Nanobody variants against a CheX-like protein

The target was the chemotaxis phosphatase CheX-like domain-containing protein from Pirellulaceae.

Target sequence: MSRPAIEVIDEEFSNAISELFDFYCDSEIQPKIMTRRESAELLHCEADACCTNKEMVTSSIGICGSGLRCSIGLLTHAQTISKLCQGSAQCPTDWAGELANQLAGRFKNRIAAYDVSCQMGLPVSVRGLQLGFTTGCDQQTIQAVRLDFGVVIVLLHVNVDPALSWEHHPDLVSADEGSLHFF

Starting nanobody, numbered sequentially along the chain: QVQLQESGGGLVQAGGSLRLSCAASGRTLSLFTMGWFRQAPGKEREFVAAINWSGGSTYDADSVKGRFAISRDNAKNTVYLQMNSLKPEDTAVYYCAAGVSTLLPGSPEYYDYWGQGTQVTVSS

Predicted starting complex, target first:
Amino acid sequence: MSRPAIEVIDEEFSNAISELFDFYCDSEIQPKIMTRRESAELLHCEADACCTNKEMVTSSIGICGSGLRCSIGLLTHAQTISKLCQGSAQCPTDWAGELANQLAGRFKNRIAAYDVSCQMGLPVSVRGLQLGFTTGCDQQTIQAVRLDFGVVIVLLHVNVDPALSWEHHPDLVSADEGSLHFF
Amino acid sequence: QVQLQESGGGLVQAGGSLRLSCAASGRTLSLFTMGWFRQAPGKEREFVAAINWSGGSTYDADSVKGRFAISRDNAKNTVYLQMNSLKPEDTAVYYCAAGVSTLLPGSPEYYDYWGQGTQVTVSS
Repeated sequence: MSRPAIEVIDEEFSNAISELFDFYCDSEIQPKIMTRRESAELLHCEADACCTNKEMVTSSIGICGSGLRCSIGLLTHAQTISKLCQGSAQCPTDWAGELANQLAGRFKNRIAAYDVSCQMGLPVSVRGLQLGFTTGCDQQTIQAVRLDFGVVIVLLHVNVDPALSWEHHPDLVSADEGSLHFF
Repeated sequence: QVQLQESGGGLVQAGGSLRLSCAASGRTLSLFTMGWFRQAPGKEREFVAAINWSGGSTYDADSVKGRFAISRDNAKNTVYLQMNSLKPEDTAVYYCAAGVSTLLPGSPEYYDYWGQGTQVTVSS
């Protein structure tokens, strides 16, 4: 059955987020996928430049192919990413990049069931004290994930023909699905 | 919190024009997708038009294309709906809405804040 590509993208991106955080969070860490309104209220309070006394990190990665162009972004505190990835704060850009890469890979694998073939770029990471995402953009979705030790903001920008439709083909599920990481 | 207040509704003859305004208080609109929706009695809420955060992109429902134009003035924290060539079928309550995450600008579930609405009545 054919479905609008943008609806599939919305669902499978949310599923990829859930899958990623279930993988990184053991029984001691309880991720909460915040509702759309909760996420919006969090971001609304930070619309102007907001000074924090904690270092932030962001990472972005692009995906291209099959009439799909998109970018995935992550934004969080350096301490949060270090605790999530169970490493030292010495390399927060490395961990943010790896998390972005895995999210993109999981998303790519999920849409492969719709006969979508795409290539991932390399993540680009930045550190700073006053980092934020522009909101209200065309074909954009934002999701926040609350953890006991912080929040991770995840963003997707999509450039796809609004009339594009995809058909589900369960037999096309990639052999790369699961714990294997494309890198 | 963002609070939205519509104004400019009223009674107008078919073929006439009307401009709706949506003023925001609480926070600036500059990082929101803004939309207009309408609802006639006994009908589902219907998408009318939307505009991205900068005003660089607009979206129109087919039923109003070429007749209605959405615009925004971020300095005045206000969104407008210019309605021309009005028809009796345009009679409805018009709602302003704002969203930070709008993959489908025509879908009301992507809008986080809503106004109370303003009545537009088009007489034949």

Nothing was measured in the lab; all structures and outcomes were computed.

In silico, Thr33→Val/Ser101→Ile sharply lowered affinity relative to the starting design. Binder Thr33 in CDR1 had hydrogen-bonded to the backbone of target Gly136, and Ser101 in CDR3 to target Thr141 and the Ile142 backbone. Neither replacement had a hydroxyl to make such bonds, but the variant could not be placed reliably, leaving its contacts unknown.

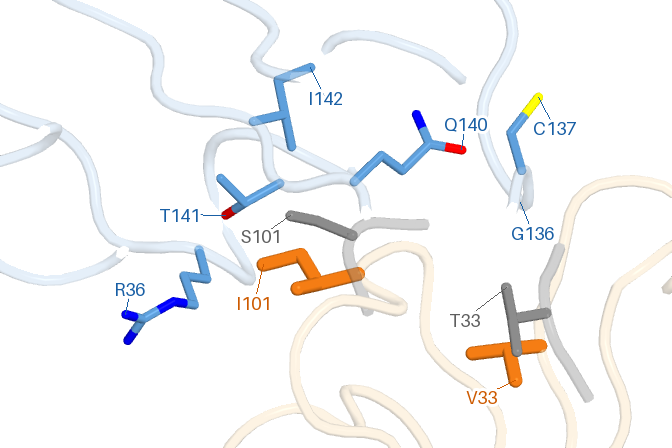
Thr33→Val/Ser101→Ile near target Gly136, Thr141 and Ile142, with old side chains gray, new ones orange and target residues blue. Here and below, any dashes link polar atoms that lie close in one sampled model; the text follows the consensus of the predictions, so the two can differ.

Modeling suggested that Ser57→Gly/Val100→Leu greatly loosened binding versus the starting design. Binder Ser57 in CDR2 had hydrogen-bonded to target Asp138, while Val100 in CDR3 rested against target Ala40. No dependable pose emerged; the missing hydroxyl or the longer leucine could have been responsible.

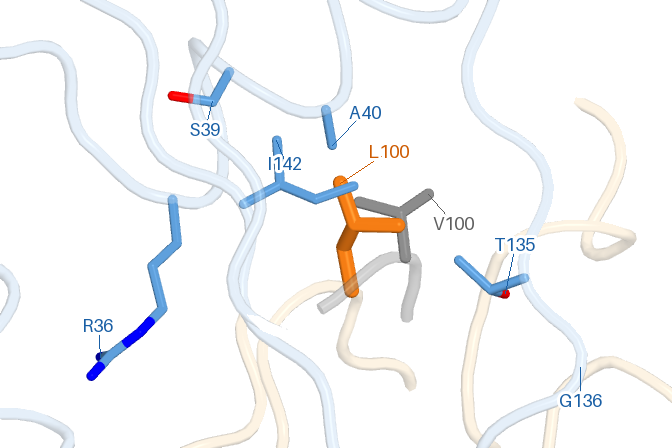
Val100→Leu near target Arg36, Ala40 and Gly136.

Relative to the starting design, Tyr59→Ser/Val100→Arg made the predicted interaction far weaker. It shortened binder Tyr59, another CDR2 partner of target Asp138, and replaced the compact valine with a long, charged chain. The pose was again uncertain, though both Val100 variants were consistent with limited room there.

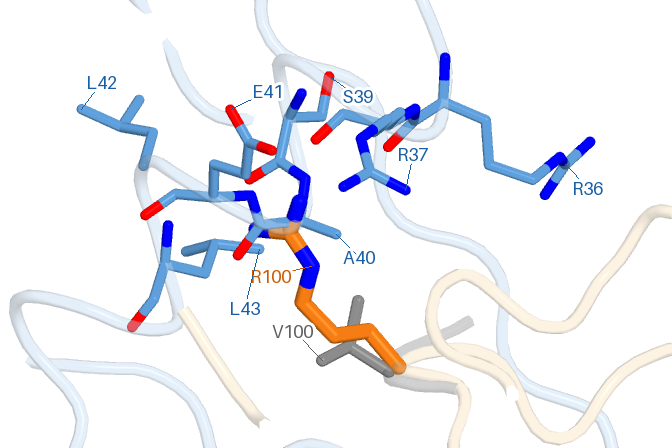
Val100→Arg, overlaid on the earlier design's pose, near target Arg36, Arg37 and Ala40.

With Phe32→Trp/Thr33→Ile, the binder was predicted to bind far more avidly, and this became the best design so far. In CDR1, Phe32 had touched target His44; in a shifted pose, Trp32 lay against target Thr135, Gly136, Gln140, Thr141 and Ile142. Binder Ile33 gave up threonine's hydrogen bond and made no lasting contact. The larger ring plausibly drove the gain, although neither substitution was tested alone.

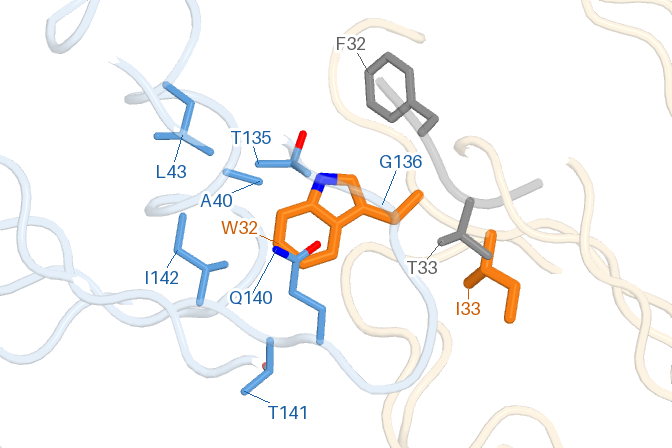
Phe32→Trp/Thr33→Ile near target Thr135, Gly136, Gln140 and Ile142.

Leu103→Met/Tyr113→Leu probably left the binder holding more tightly, according to the prediction, and both CDR3 substitutions were carried forward. Met103 kept leucine's contacts and also reached target Ile9 and Val158, suggesting that a flexible, unbranched chain suited this site between helix and strands. Binder Leu113 still lay against target Arg37, without tyrosine's hydrogen bond.

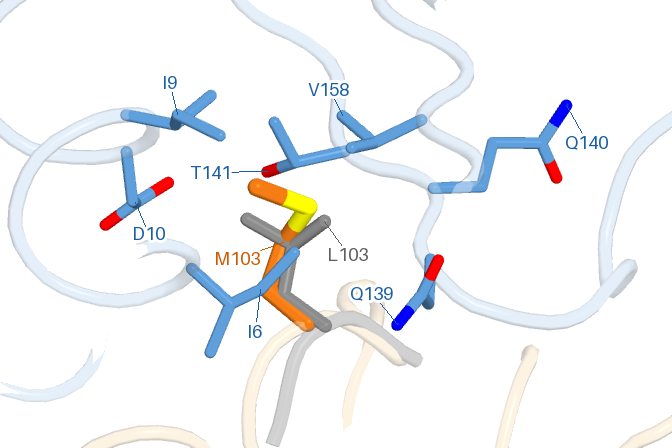
Leu103→Met near target Ile6, Ile9 and Val158.

All told, the Trp32→Phe/Met103→Leu variant was predicted to bind more weakly than the best design so far. Binder position 32 lost target Ala40 and Thr141, and position 103 lost target Ile9 and Val158. This double reversion supported the value of tryptophan and methionine as a pair, without separating them.

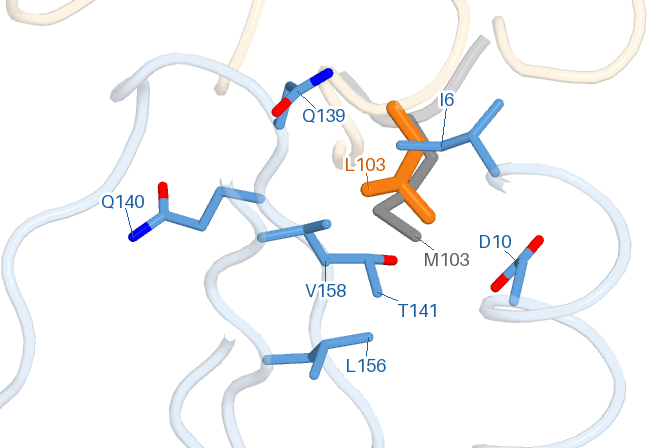
Met103→Leu near target Ile6, Asp10 and Val158.

In silico, Met103→Trp/Tyr110→Phe lowered affinity severely. Binder Trp103 exchanged target Ile9 for Leu156 and hydrogen-bonded to target Asp10. Phe110 in CDR3 lost tyrosine's bond to that aspartate but stayed against target Arg36. The contacts did not readily explain so large a drop, though the bulky indole may have fitted poorly.

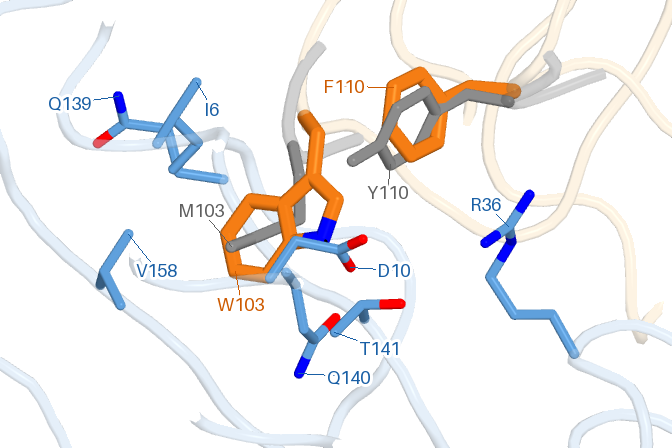
Met103→Trp/Tyr110→Phe near target Ile6, Asp10 and Arg36.

The modeled complex suggested that Trp32→Leu/Asn52→Ile greatly loosened binding. Binder Leu32 retained only target Thr135 and Gly136, losing the strand that tryptophan had covered. In CDR2, Ile52 put a hydrocarbon against target Asp138 in place of a hydrogen bond, probably a poor trade beside a carboxylate.

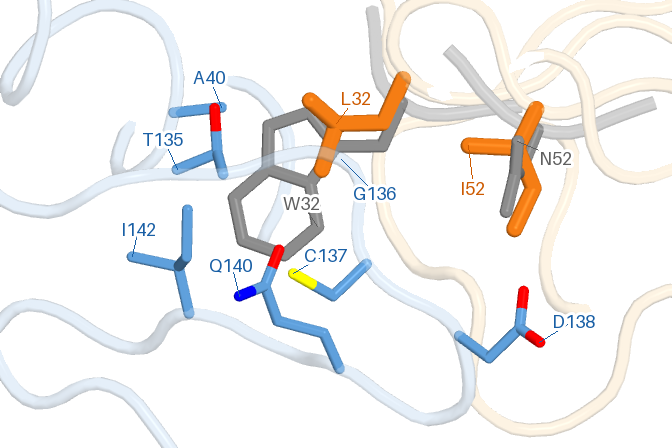
Trp32→Leu/Asn52→Ile near target Thr135, Gly136 and Asp138.

Relative to the best design so far, Trp32→Tyr/Ser57→Trp made the computed interaction much weaker. Binder Tyr32 touched only target Ala40, so an aromatic ring alone seemed insufficient. Binder Trp57 found no stable partner, and the hydrogen bonds from both Ser57 and Asn52 to target Asp138 disappeared.

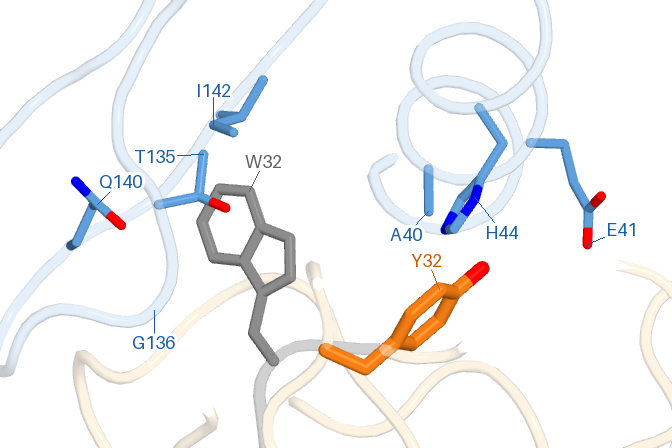
Trp32→Tyr near target Ala40, Thr135 and Gly136.

With Ser57→Phe/Leu113→Phe, the binder was expected to bind far less avidly. Phe113 lay against target Arg37 as leucine had, whereas Phe57 only grazed target Gly136. Binder positions 52 and 57 again lost their bonds to target Asp138, suggesting that a ring at 57 disturbed this polar cluster.

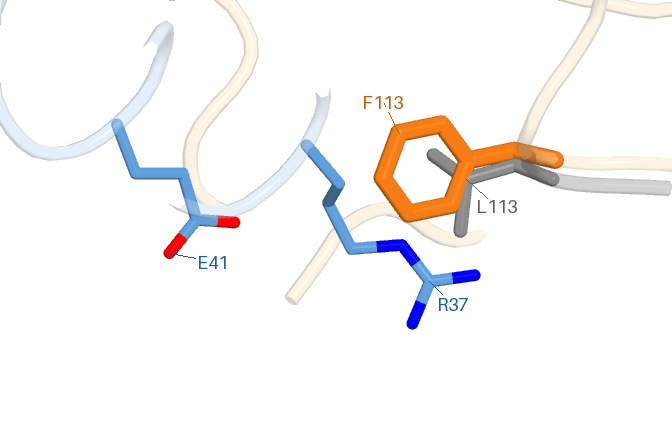
Leu113→Phe near target Arg37 and Glu41.

Trp32→Met/Ser57→Tyr left the binder holding much less tightly in the prediction. It removed both the broad CDR1 ring and the small CDR2 partner of target Asp138. Without a trustworthy pose, the new contacts could not be assessed.

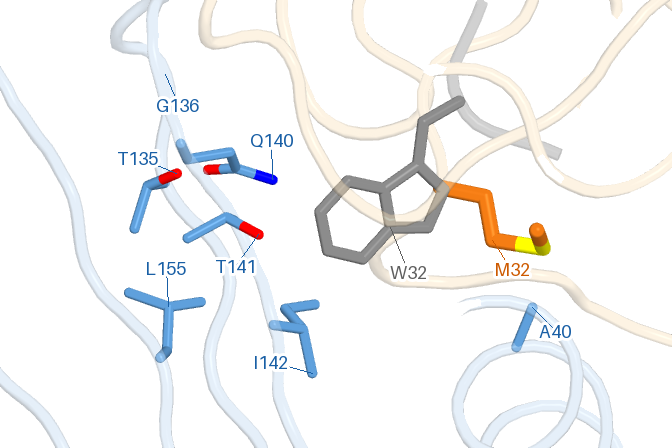
Trp32→Met near target Thr135, Gln140 and Ile142.

Overall, the Met103→Leu/Leu104→Thr variant was computed to bind more weakly. Binder Leu103 again fell short of target Ile9. Next to it in CDR3, Leu104 had covered target Ile6 and Glu7, while the smaller, polar threonine only brushed Ile6. Reduced coverage of this helix was a likely cause.

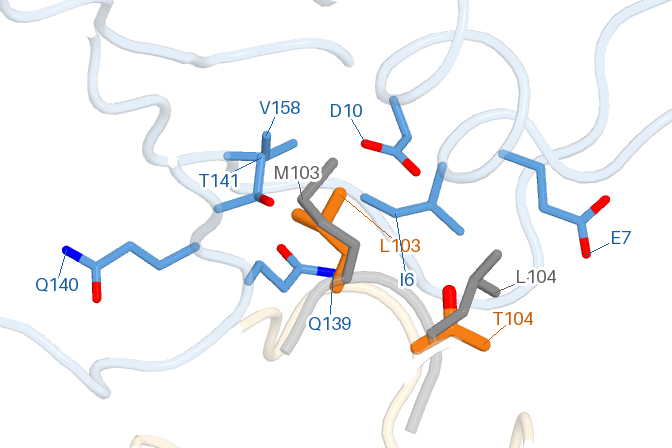
Met103→Leu/Leu104→Thr near target Ile6, Glu7 and Val158.

In silico, Gly55→Ser/Tyr110→Asn raised affinity, and the variant became the best design so far. Ser55 in CDR2 made slight contact with target Asp138, where glycine had no steady contact, while binder Asn110 gave up target Asp10 and Arg36. These changes did not explain the gain. It may have been indirect, since new hydrogen bonds joined binder Ser30 to target Arg37 and His44, and binder Asn52 to the backbone of target Gly136.

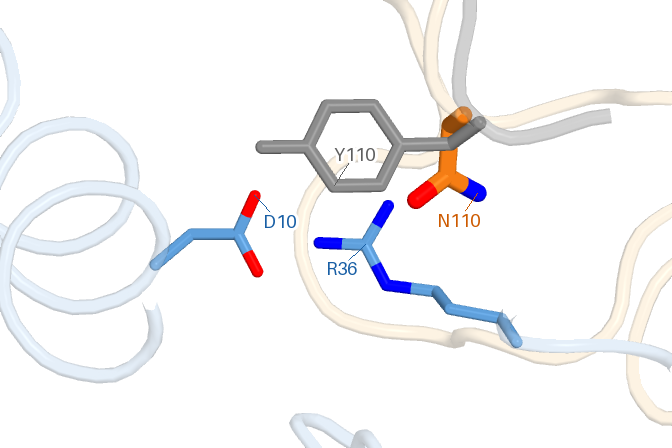
Tyr110→Asn near target Asp10 and Arg36.

The modeled complex suggested that Ser101→Pro/Leu113→Pro greatly loosened binding versus that new design. Binder Pro101 touched target Ala40 and Ile142 but lost serine's hydrogen bonds to target Gln140 and Thr141, and Pro113 scarcely reached target Arg37. Proline donates no hydrogen bonds and restricts the backbone, so either substitution could have distorted CDR3.

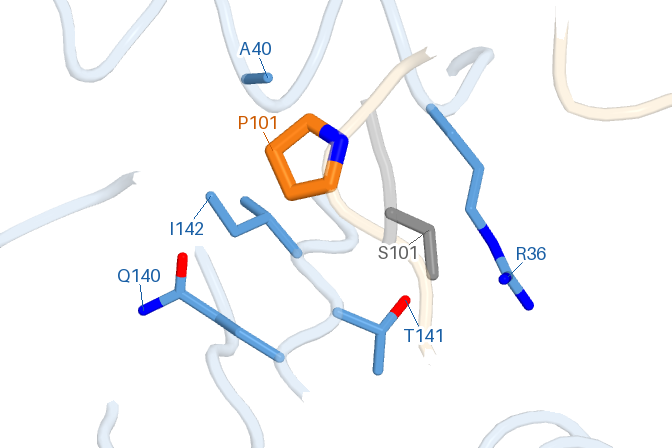
Ser101→Pro near target Gln140, Thr141 and Ile142.

Relative to the best design so far, Trp32→Ser/Asn52→Tyr made the predicted interaction far weaker. Binder Ser32 hydrogen-bonded to target Gly136 and Gln140 but surrendered most of tryptophan's packing. Binder Tyr52 leaned on target Asp138, which lost its bonds to binder positions 52, 57 and 59. The new polar contacts apparently could not compensate.

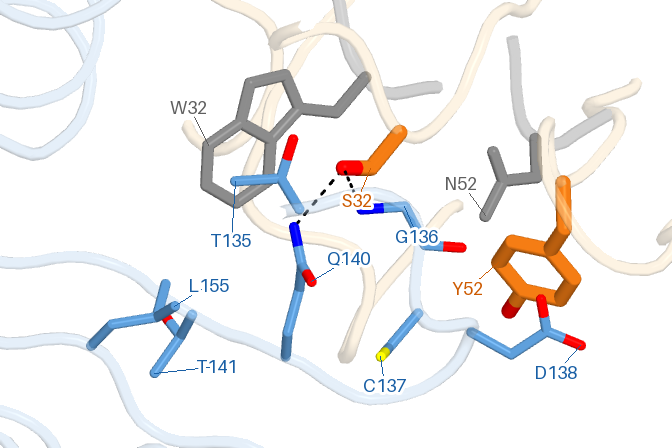
Trp32→Ser/Asn52→Tyr near target Gly136, Asp138 and Gln140.

With Leu29→Ile/Tyr59→Phe, the binder was expected to bind about as before, and neither substitution was kept. Ile29 in CDR1 lost leucine's contact with target His44, and Phe59 lost the hydrogen bond to target Asp138. Both interactions therefore seemed dispensable in this setting.

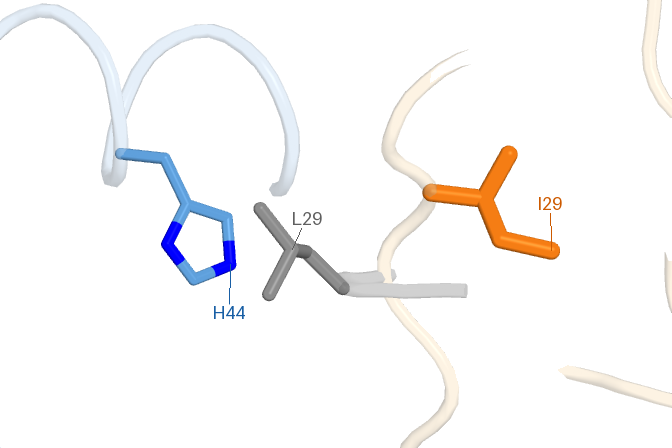
Leu29→Ile near target His44.

Gly99→Leu/Leu113→Ile left the modeled binder holding far less tightly. In CDR3, position 99 went from grazing target Arg37 to grazing Arg36, while Ile113 stayed against Arg37. Elsewhere, binder Asp112 lost its salt bridge to target Arg37, and binder Ser30 its bonds to target Arg37 and His44. Added bulk at 99 or altered branching at 113 may have displaced these partners.

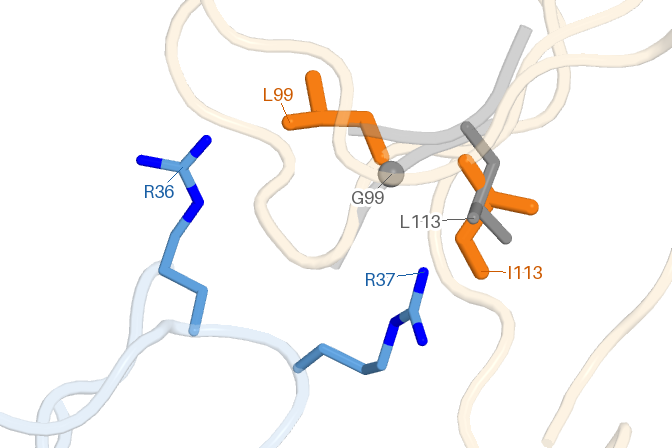
Gly99→Leu/Leu113→Ile near target Arg36 and Arg37.

The best design overall carried Phe32→Trp/Thr33→Ile/Gly55→Ser/Leu103→Met/Tyr110→Asn/Tyr113→Leu. It had a confidently modeled interface and was predicted to bind far more strongly than the starting nanobody.

Final sequence: QVQLQESGGGLVQAGGSLRLSCAASGRTLSLWIMGWFRQAPGKEREFVAAINWSSGSTYDADSVKGRFAISRDNAKNTVYLQMNSLKPEDTAVYYCAAGVSTMLPGSPENYDLWGQGTQVTVSS

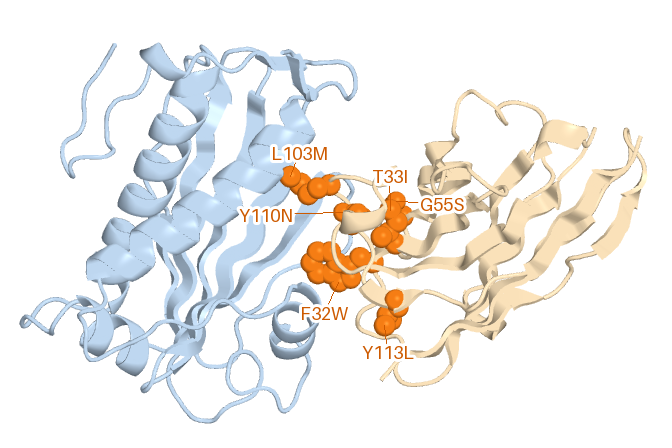
The final complex, with the target pale blue, the binder pale orange and side chains that differ from the start as orange spheres.

The predictions favored tryptophan at binder position 32, spanning the target's Thr135–Gly136 loop and Gln140–Ile142 strand, and methionine at 103 with leucine at 104, covering the target helix around Ile6. They also favored small polar side chains on the binder: Asn52 and Ser57 bonding to target Asp138, and Ser101 to target Gln140 and Thr141. Around target Arg37, the preferred binder had Ser30, Gly99, a compact Val100, an acidic Asp112 and Leu113, while a ring at binder position 110 appeared unnecessary. Substitutions came in pairs, so individual blame remained an inference, but the predictions argued against smaller residues at 32, bulk at 52, 57, 99 or 100, leucine or tryptophan at 103, loss of the hydroxyl at 101, and prolines at 101 and 113.